# Substitutions in a minibinder against ribonuclease VapC

A helical leucine on bacterial ribonuclease VapC, set between an aspartate and a second leucine, marked the site addressed by an 83-residue minibinder. All structures and binding effects described here were predicted by computation, and none was measured.

Target sequence: MAHARLRCSASASRTGQSRANHPRRPRRGPGRVSLYVDSSALLKRYIDEPGSAAAVEWLESDSDLITGRHTLVEVRRNLARLLRAPELARVKRAFGADLGSFGIVELDAATCELAATIAETSRVRSLDALHLGAAHRVGGSAIGFLTFDLLQAQAARALGFSVVGA

Starting binder sequence: SAEEFREAMRDPELRDEIERFFFEQVRRPEDDDDDVSDDTLRYLAEQSIKVVAEQNGIPFDPEAAEPHVRAMIARYLEEKRRR

The two are predicted to dock like this:
Amino acid sequence: MAHARLRCSASASRTGQSRANHPRRPRRGPGRVSLYVDSSALLKRYIDEPGSAAAVEWLESDSDLITGRHTLVEVRRNLARLLRAPELARVKRAFGADLGSFGIVELDAATCELAATIAETSRVRSLDALHLGAAHRVGGSAIGFLTFDLLQAQAARALGFSVVGA
Amino acid sequence: SAEEFREAMRDPELRDEIERFFFEQVRRPEDDDDDVSDDTLRYLAEQSIKVVAEQNGIPFDPEAAEPHVRAMIARYLEEKRRR
Repeated sequence: MAHARLRCSASASRTGQSRANHPRRPRRGPGRVSLYVDSSALLKRYIDEPGSAAAVEWLESDSDLITGRHTLVEVRRNLARLLRAPELARVKRAFGADLGSFGIVELDAATCELAATIAETSRVRSLDALHLGAAHRVGGSAIGFLTFDLLQAQAARALGFSVVGA
Repeated sequence: SAEEFREAMRDPELRDEIERFFFEQVRRPEDDDDDVSDDTLRYLAEQSIKVVAEQNGIPFDPEAAEPHVRAMIARYLEEKRRR
């Protein structure tokens, strides 16, 4: 059983640019690029792993951050496997707060249908296909895709996404 | 350059970062015990070096990386035998 190192961060430091009285900037003009974030990347904000510094840089960029609804499930499961009380309770609260500033793609019928088509033609796991389907629903291949999973990155590039991270 | 890459790979901290990243890629978080094919294993090893090196500002050189690819695969297979 691997012991996860908790990434040492003051939650105010990670979200200090997003003070409570400063809502997310509205999208005002052309050229603002959305960044879809999968679970492998988001987890690195809370668990100190190779790539965590790079992941934090992307997550703190001036991009519109987007993820799928199932990211909640994946990250929560991994935090529970890797952390113990009281750290788990604290990190779950920080994650919940951080997720509140993401655009969330719901896994509706259209998104699941697209993900199924992707799964038929790519050798990715079902949850990975859901990330790709969700990202594609936002803006096709015109958006960035942040992942640290090399097989996911390969599939995302094959679909035409601009992949960062891995 | 190949020389820049070789020099950087003498740093044990960088090699450790690469190996931990590689083991993230090959160790499944699911309950699935599927073996990784030889081709996929080489891809993951080489790409782990490339991604981590480039994140540290070091240009990747495939020829210079080859001994490190082989060493990481060997360590994975040795660890797998111990299970």

That leucine, target L150, was contacted by F21 and Q25 from the binder's helix 2 and by L44 and Q47 from its helix 3. Each mutant was built on and compared with the current lead, initially the starting design. Substitutions always refer to the binder.

(1) K50R replaced a helix 3 lysine that had no persistent contact with the target. Predicted affinity rose, and the mutant became the current lead. The arginine lay near target R157, a like charge, so the contacts did not explain the gain.

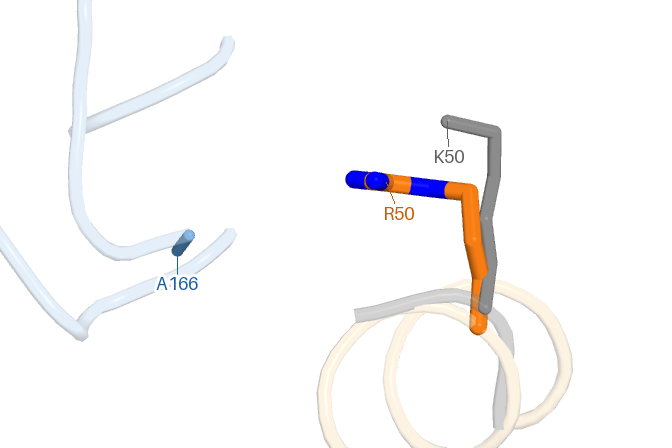
K50R is shown with target A166, with the old side chain in gray, the new one in orange and target residues in blue. Here and below, any dashes link polar atoms that lie close in one sampled model; some don't hold up in repeat predictions, and the text doesn't count them.

(2) R20E/V51A/Q55E altered a helix 2 arginine resting on target P50, a helix 3 valine against target A166, and a helix 3 glutamine grazing target G51, A54, F148 and G165. Computed binding went down sharply, and the binder could not be placed reliably. Lost packing and added negative charge may both have contributed, but their effects could not be separated.

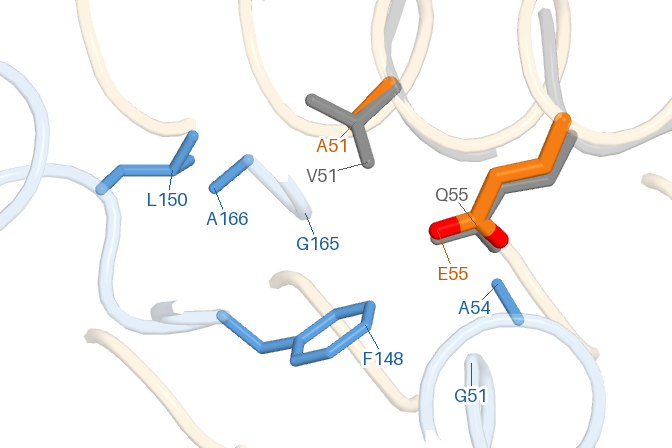
V51A and Q55E are laid onto the earlier design's pose, near target G51, A54, F148, G165 and A166.

(3) In E24S/Q47E, the helix 2 glutamate had formed a salt bridge with target K44 while lying near target E49, and the glutamine had leaned on target L150. The mutant scored below the current lead. Binder S24 made no lasting contact, whereas E47 stayed on the leucine. The missing salt bridge or the new charge beside a nonpolar surface could have been responsible.

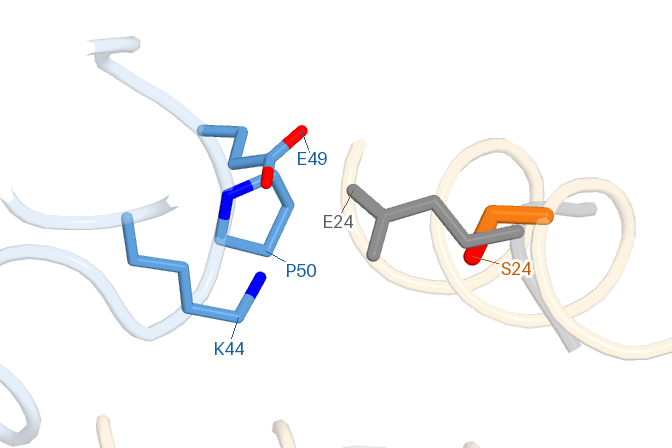
E24S is shown with target K44, E49 and P50.

(4) Q55N shortened the side chain that skimmed target G51, A54, F148 and G165. The substitution was predicted to be neutral and was not kept. Asparagine retained these light contacts except that with G165, suggesting that the extra reach of glutamine mattered little here.

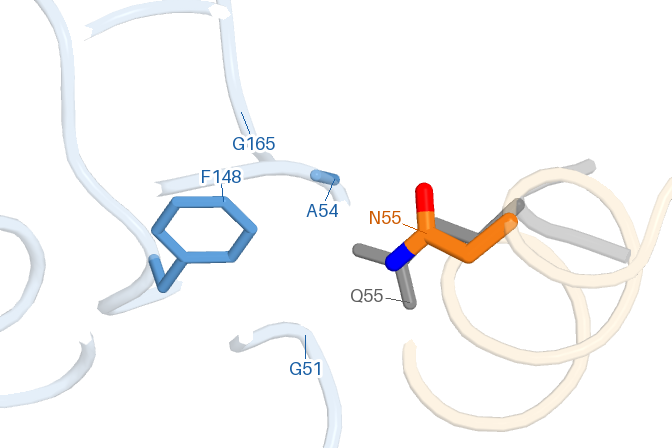
Q55N is shown with target G51, A54, F148 and G165.

(5) L44K put a lysine in helix 3 where leucine had nestled against target L150 and L151. Predicted binding was much weaker. The lysine reached L151 but no longer L150. A branched hydrocarbon probably suited this leucine pair better than a flexible chain whose charged tip needs water.

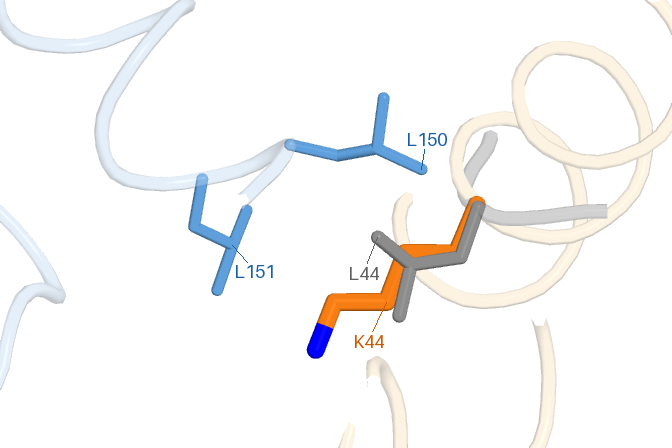
L44K is shown with target L150 and L151.

(6) D32L exchanged an aspartate at the end of helix 2 that had no stable partner on the target. Computed binding was essentially unchanged, and the current lead stood. The leucine also found no partner, which probably left its hydrophobic surface unused.

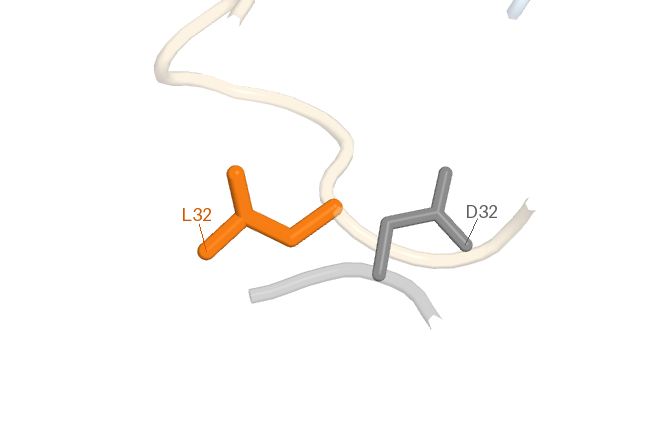
D32L is shown with the old binder laid onto the new pose and no target residue close enough to draw.

(7) R27Q/Y43H changed a helix 2 arginine without regular target contacts and a helix 3 tyrosine lying against target L151 and Q154. Predicted affinity fell. Binder Q27 remained unengaged, and H43 only brushed target Q154. Poorer coverage of L151 by the smaller, more polar ring was a plausible cause, although Y43H was not tested alone.

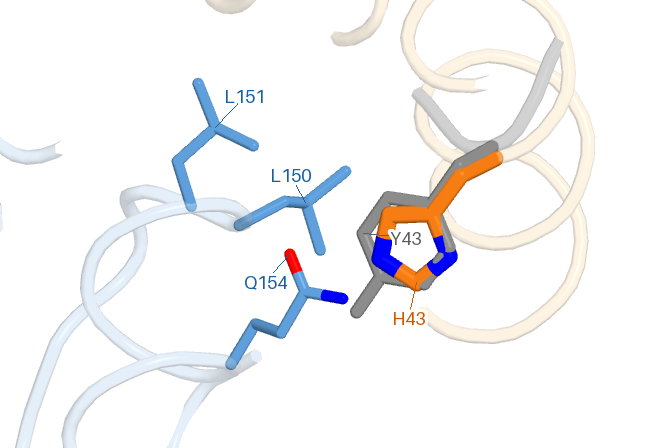
Y43H is shown with target L150, L151 and Q154.

(8) E13D/P29A/D31E involved helix 2 residues that all lacked sustained contact with the target. The combination was predicted to be beneficial and became the current lead. Binder D13 stayed free, A29 lightly touched target L151, and E31 formed salt bridges with target R77 and R125. Binder E24 left target K44 and E49 to pair with R81, while binder R27 approached the like charges of target R77 and R81. The longer acid may have reached arginines that aspartate could not, and removing proline may have eased the helix, but neither effect was isolated.

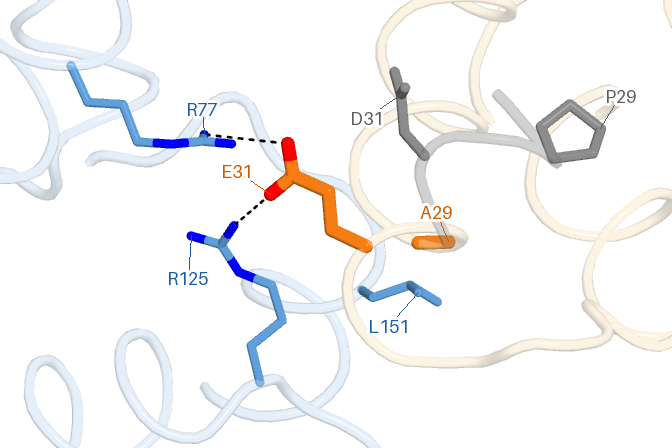
D31E and P29A are shown with target R77, R125 and L151, with the old binder laid onto the new pose.

(9) R20H/E31R/Y43E replaced the binder's arginine on target P50, its glutamate bridging target R77 and R125, and its tyrosine on target L151 and Q154. The mutant scored far below the current lead and gave no dependable pose. A positive charge facing arginines and an acid facing leucine were both likely liabilities, though their shares were unknown.

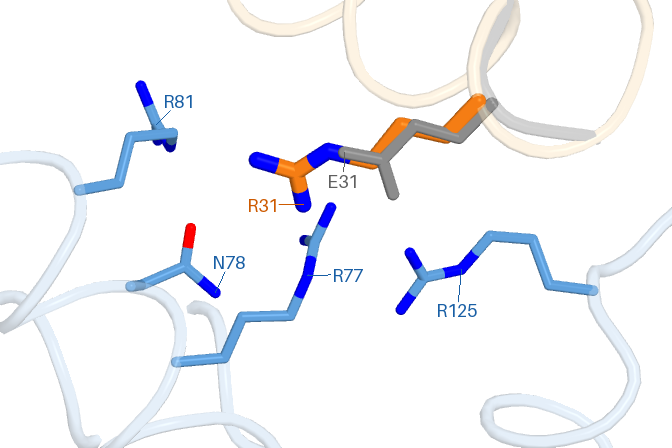
E31R is laid onto the earlier design's pose, near target R77, N78, R81 and R125.

(10) F21I/E31I/V51W changed the phenylalanine spanning target P50, F148 and L150, the glutamate paired with target R77 and R125, and the valine on target A166. Computed binding went down steeply. The binder shifted, with I21 retaining only target P50 and I31 lying against target R125 without a salt bridge. Binder W51 covered target P50, G51, F148 and A166 and hydrogen-bonded to the G165 backbone. Hydrogen bonds also appeared from binder D32 to the target S126 backbone and from binder T40 to target R123, but binder E24 lost target R81. The new contacts apparently did not compensate for the lost aromatic packing and ion pairs.

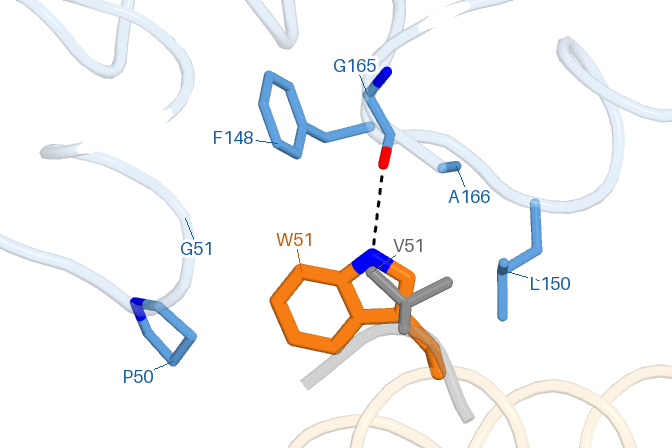
V51W is shown with target P50, G51, F148, L150, G165 and A166.

(11) R20A/R27D/D32P altered the arginine on target P50, the arginine now against target R81 and near R77, and the aspartate now resting on target R125. The set was predicted to be deleterious. Binder A20 hardly reached the proline, and D27 and P32 were disengaged. Binder E31 lost target R77, and binder E24 returned from target R81 to K44. Relieving like-charge proximity at position 27 thus brought no net benefit, perhaps because packing was lost at every substituted site.

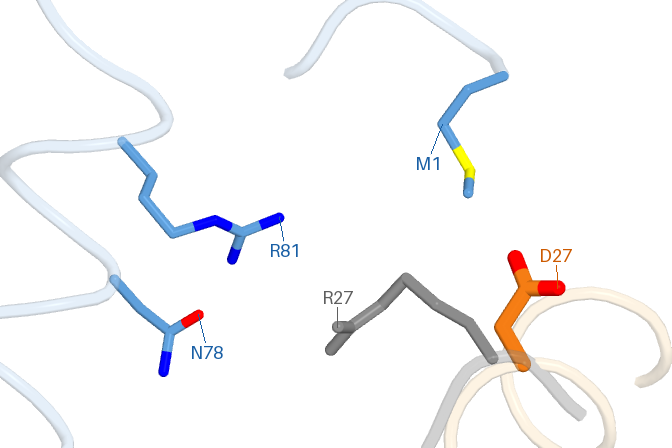
R27D is shown with target M1, N78 and R81.

(12) E24S/E31D/N56H replaced the glutamate paired with target R81, the glutamate paired with target R77 and R125, and a helix 3 asparagine with no consistent contact. Predicted binding was weaker. Binder S24 and H56 had no partners, D31 merely grazed target R125, and binder R27 moved away from target R77 and R81. The lost salt bridges were the likeliest cause, consistent with a need for glutamate's length at position 31.

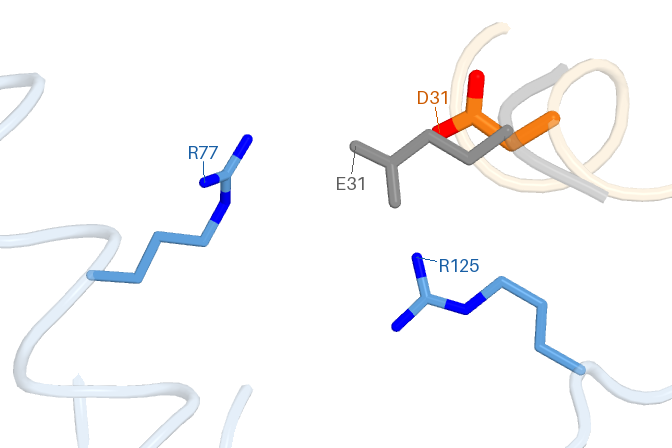
E31D is shown with target R77 and R125.

(13) F21Q/R28M/R50K changed the phenylalanine on target P50, F148 and L150, a helix 2 arginine that bridged target D128 and D149 close to R125, and the arginine near target R157. Predicted affinity fell markedly. In a displaced pose, binder Q21 scarcely met target L150, M28 touched target D149 without an ion pair, and K50 had no partner. Binder E17 also left target P50, and binder E24 swapped target R81 for K44. Losing both aromatic packing and charge pairing probably contributed, as may the reversal of K50R.

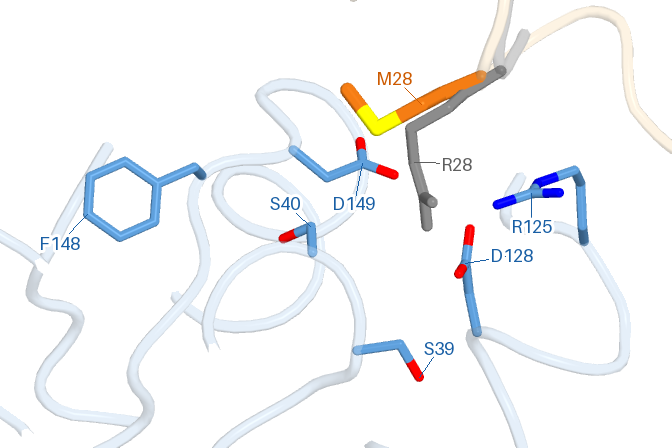
R28M is shown with target S39, S40, R125, D128, F148 and D149.

(14) R28K/Q47E/E79D altered the arginine paired with target D128 and D149, the glutamine on target L150, and a helix 4 glutamate outside the interface. The mutant scored below the current lead. Binder K28 bridged only target D149, E47 remained on L150, and D79 stayed unengaged. Binder E24 lost its salt bridge with target R81, and binder Q55 lost its packing on target A54. Lysine may have spanned the aspartates less well than arginine's broad guanidinium group, but Q47E, shared with mutant 3, was also a candidate.

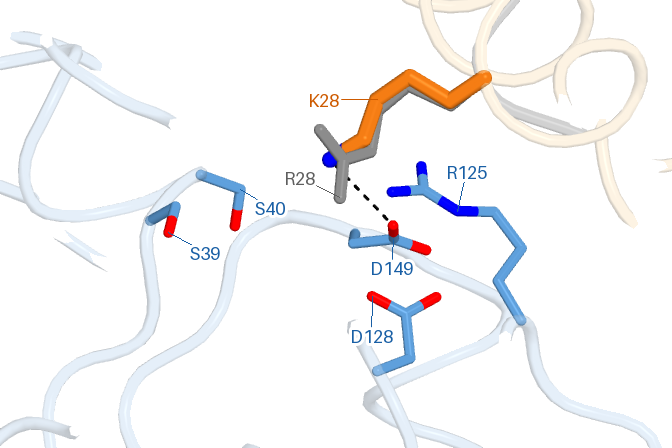
R28K is shown with target S39, S40, R125, D128 and D149.

(15) D32L/Q55N combined substitutions of the aspartate on target R125 and the glutamine that by now rested on target A54. Computed binding went up, making this mutant the current lead. Binder L32 lay against target V124 and R125, and N55 kept A54. Binder D33 gained a salt bridge with target R123, and binder Y43 a hydrogen bond to the target L150 backbone, while binder E24 lost R81. Each substitution had been neutral alone before mutant 8. The changes in that mutant may have brought position 32 within reach of a surface suited to leucine, although the pair was not separated in this background.

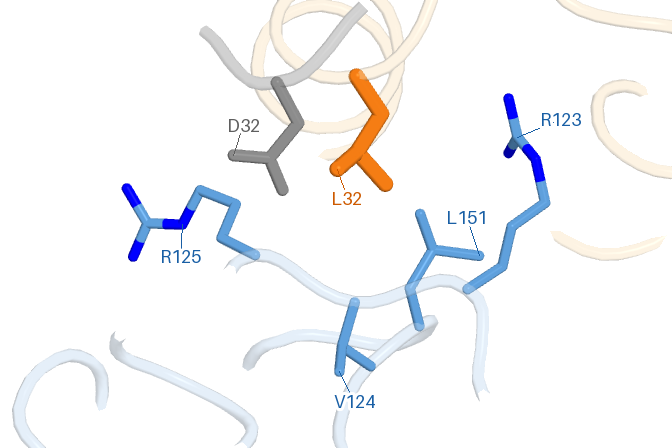
D32L is shown with target R123, V124, R125 and L151.

Mutant 15 was the best design overall. It carried E13D/P29A/D31E/D32L/K50R/Q55N, had a confidently modelled interface and scored far above the starting design.

Final binder sequence: SAEEFREAMRDPDLRDEIERFFFEQVRRAEELDDDVSDDTLRYLAEQSIRVVAENNGIPFDPEAAEPHVRAMIARYLEEKRRR

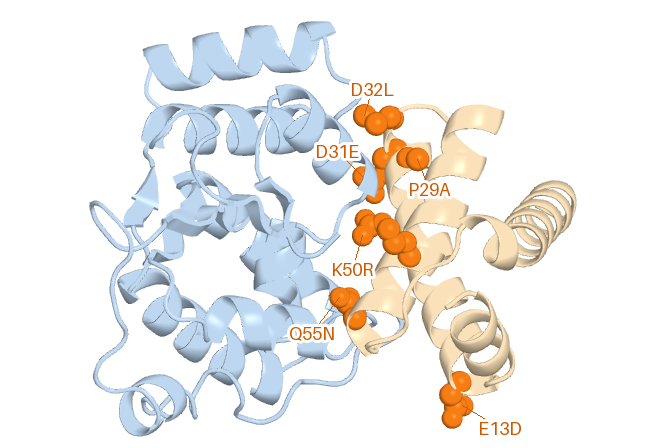
The final complex is shown with the target in pale blue, the binder in pale orange and side chains that differ from the start as orange spheres.

The predictions favored nonpolar coverage of target P50, F148, L150 and L151, supplied by aromatic rings at binder positions 21 and 43 and, most clearly, leucine at 44. Binder Q25, never varied, hydrogen-bonded to the backbone of target F148 and L150. Around this core, the favored designs had arginine at 28 for target D149, glutamate at 31 for target R125, aspartate at 33 for target R123 and leucine at 32 against target V124. They also kept R20 on target P50, V51 on target A166, a neutral Q47 and, for unexplained reasons, arginine at 50. The predictions disfavored lysine at 44 and, on evidence from combined substitutions, smaller or more polar replacements for the aromatic rings, an acid at 47, and shortening or removing the acids at 24 and 31.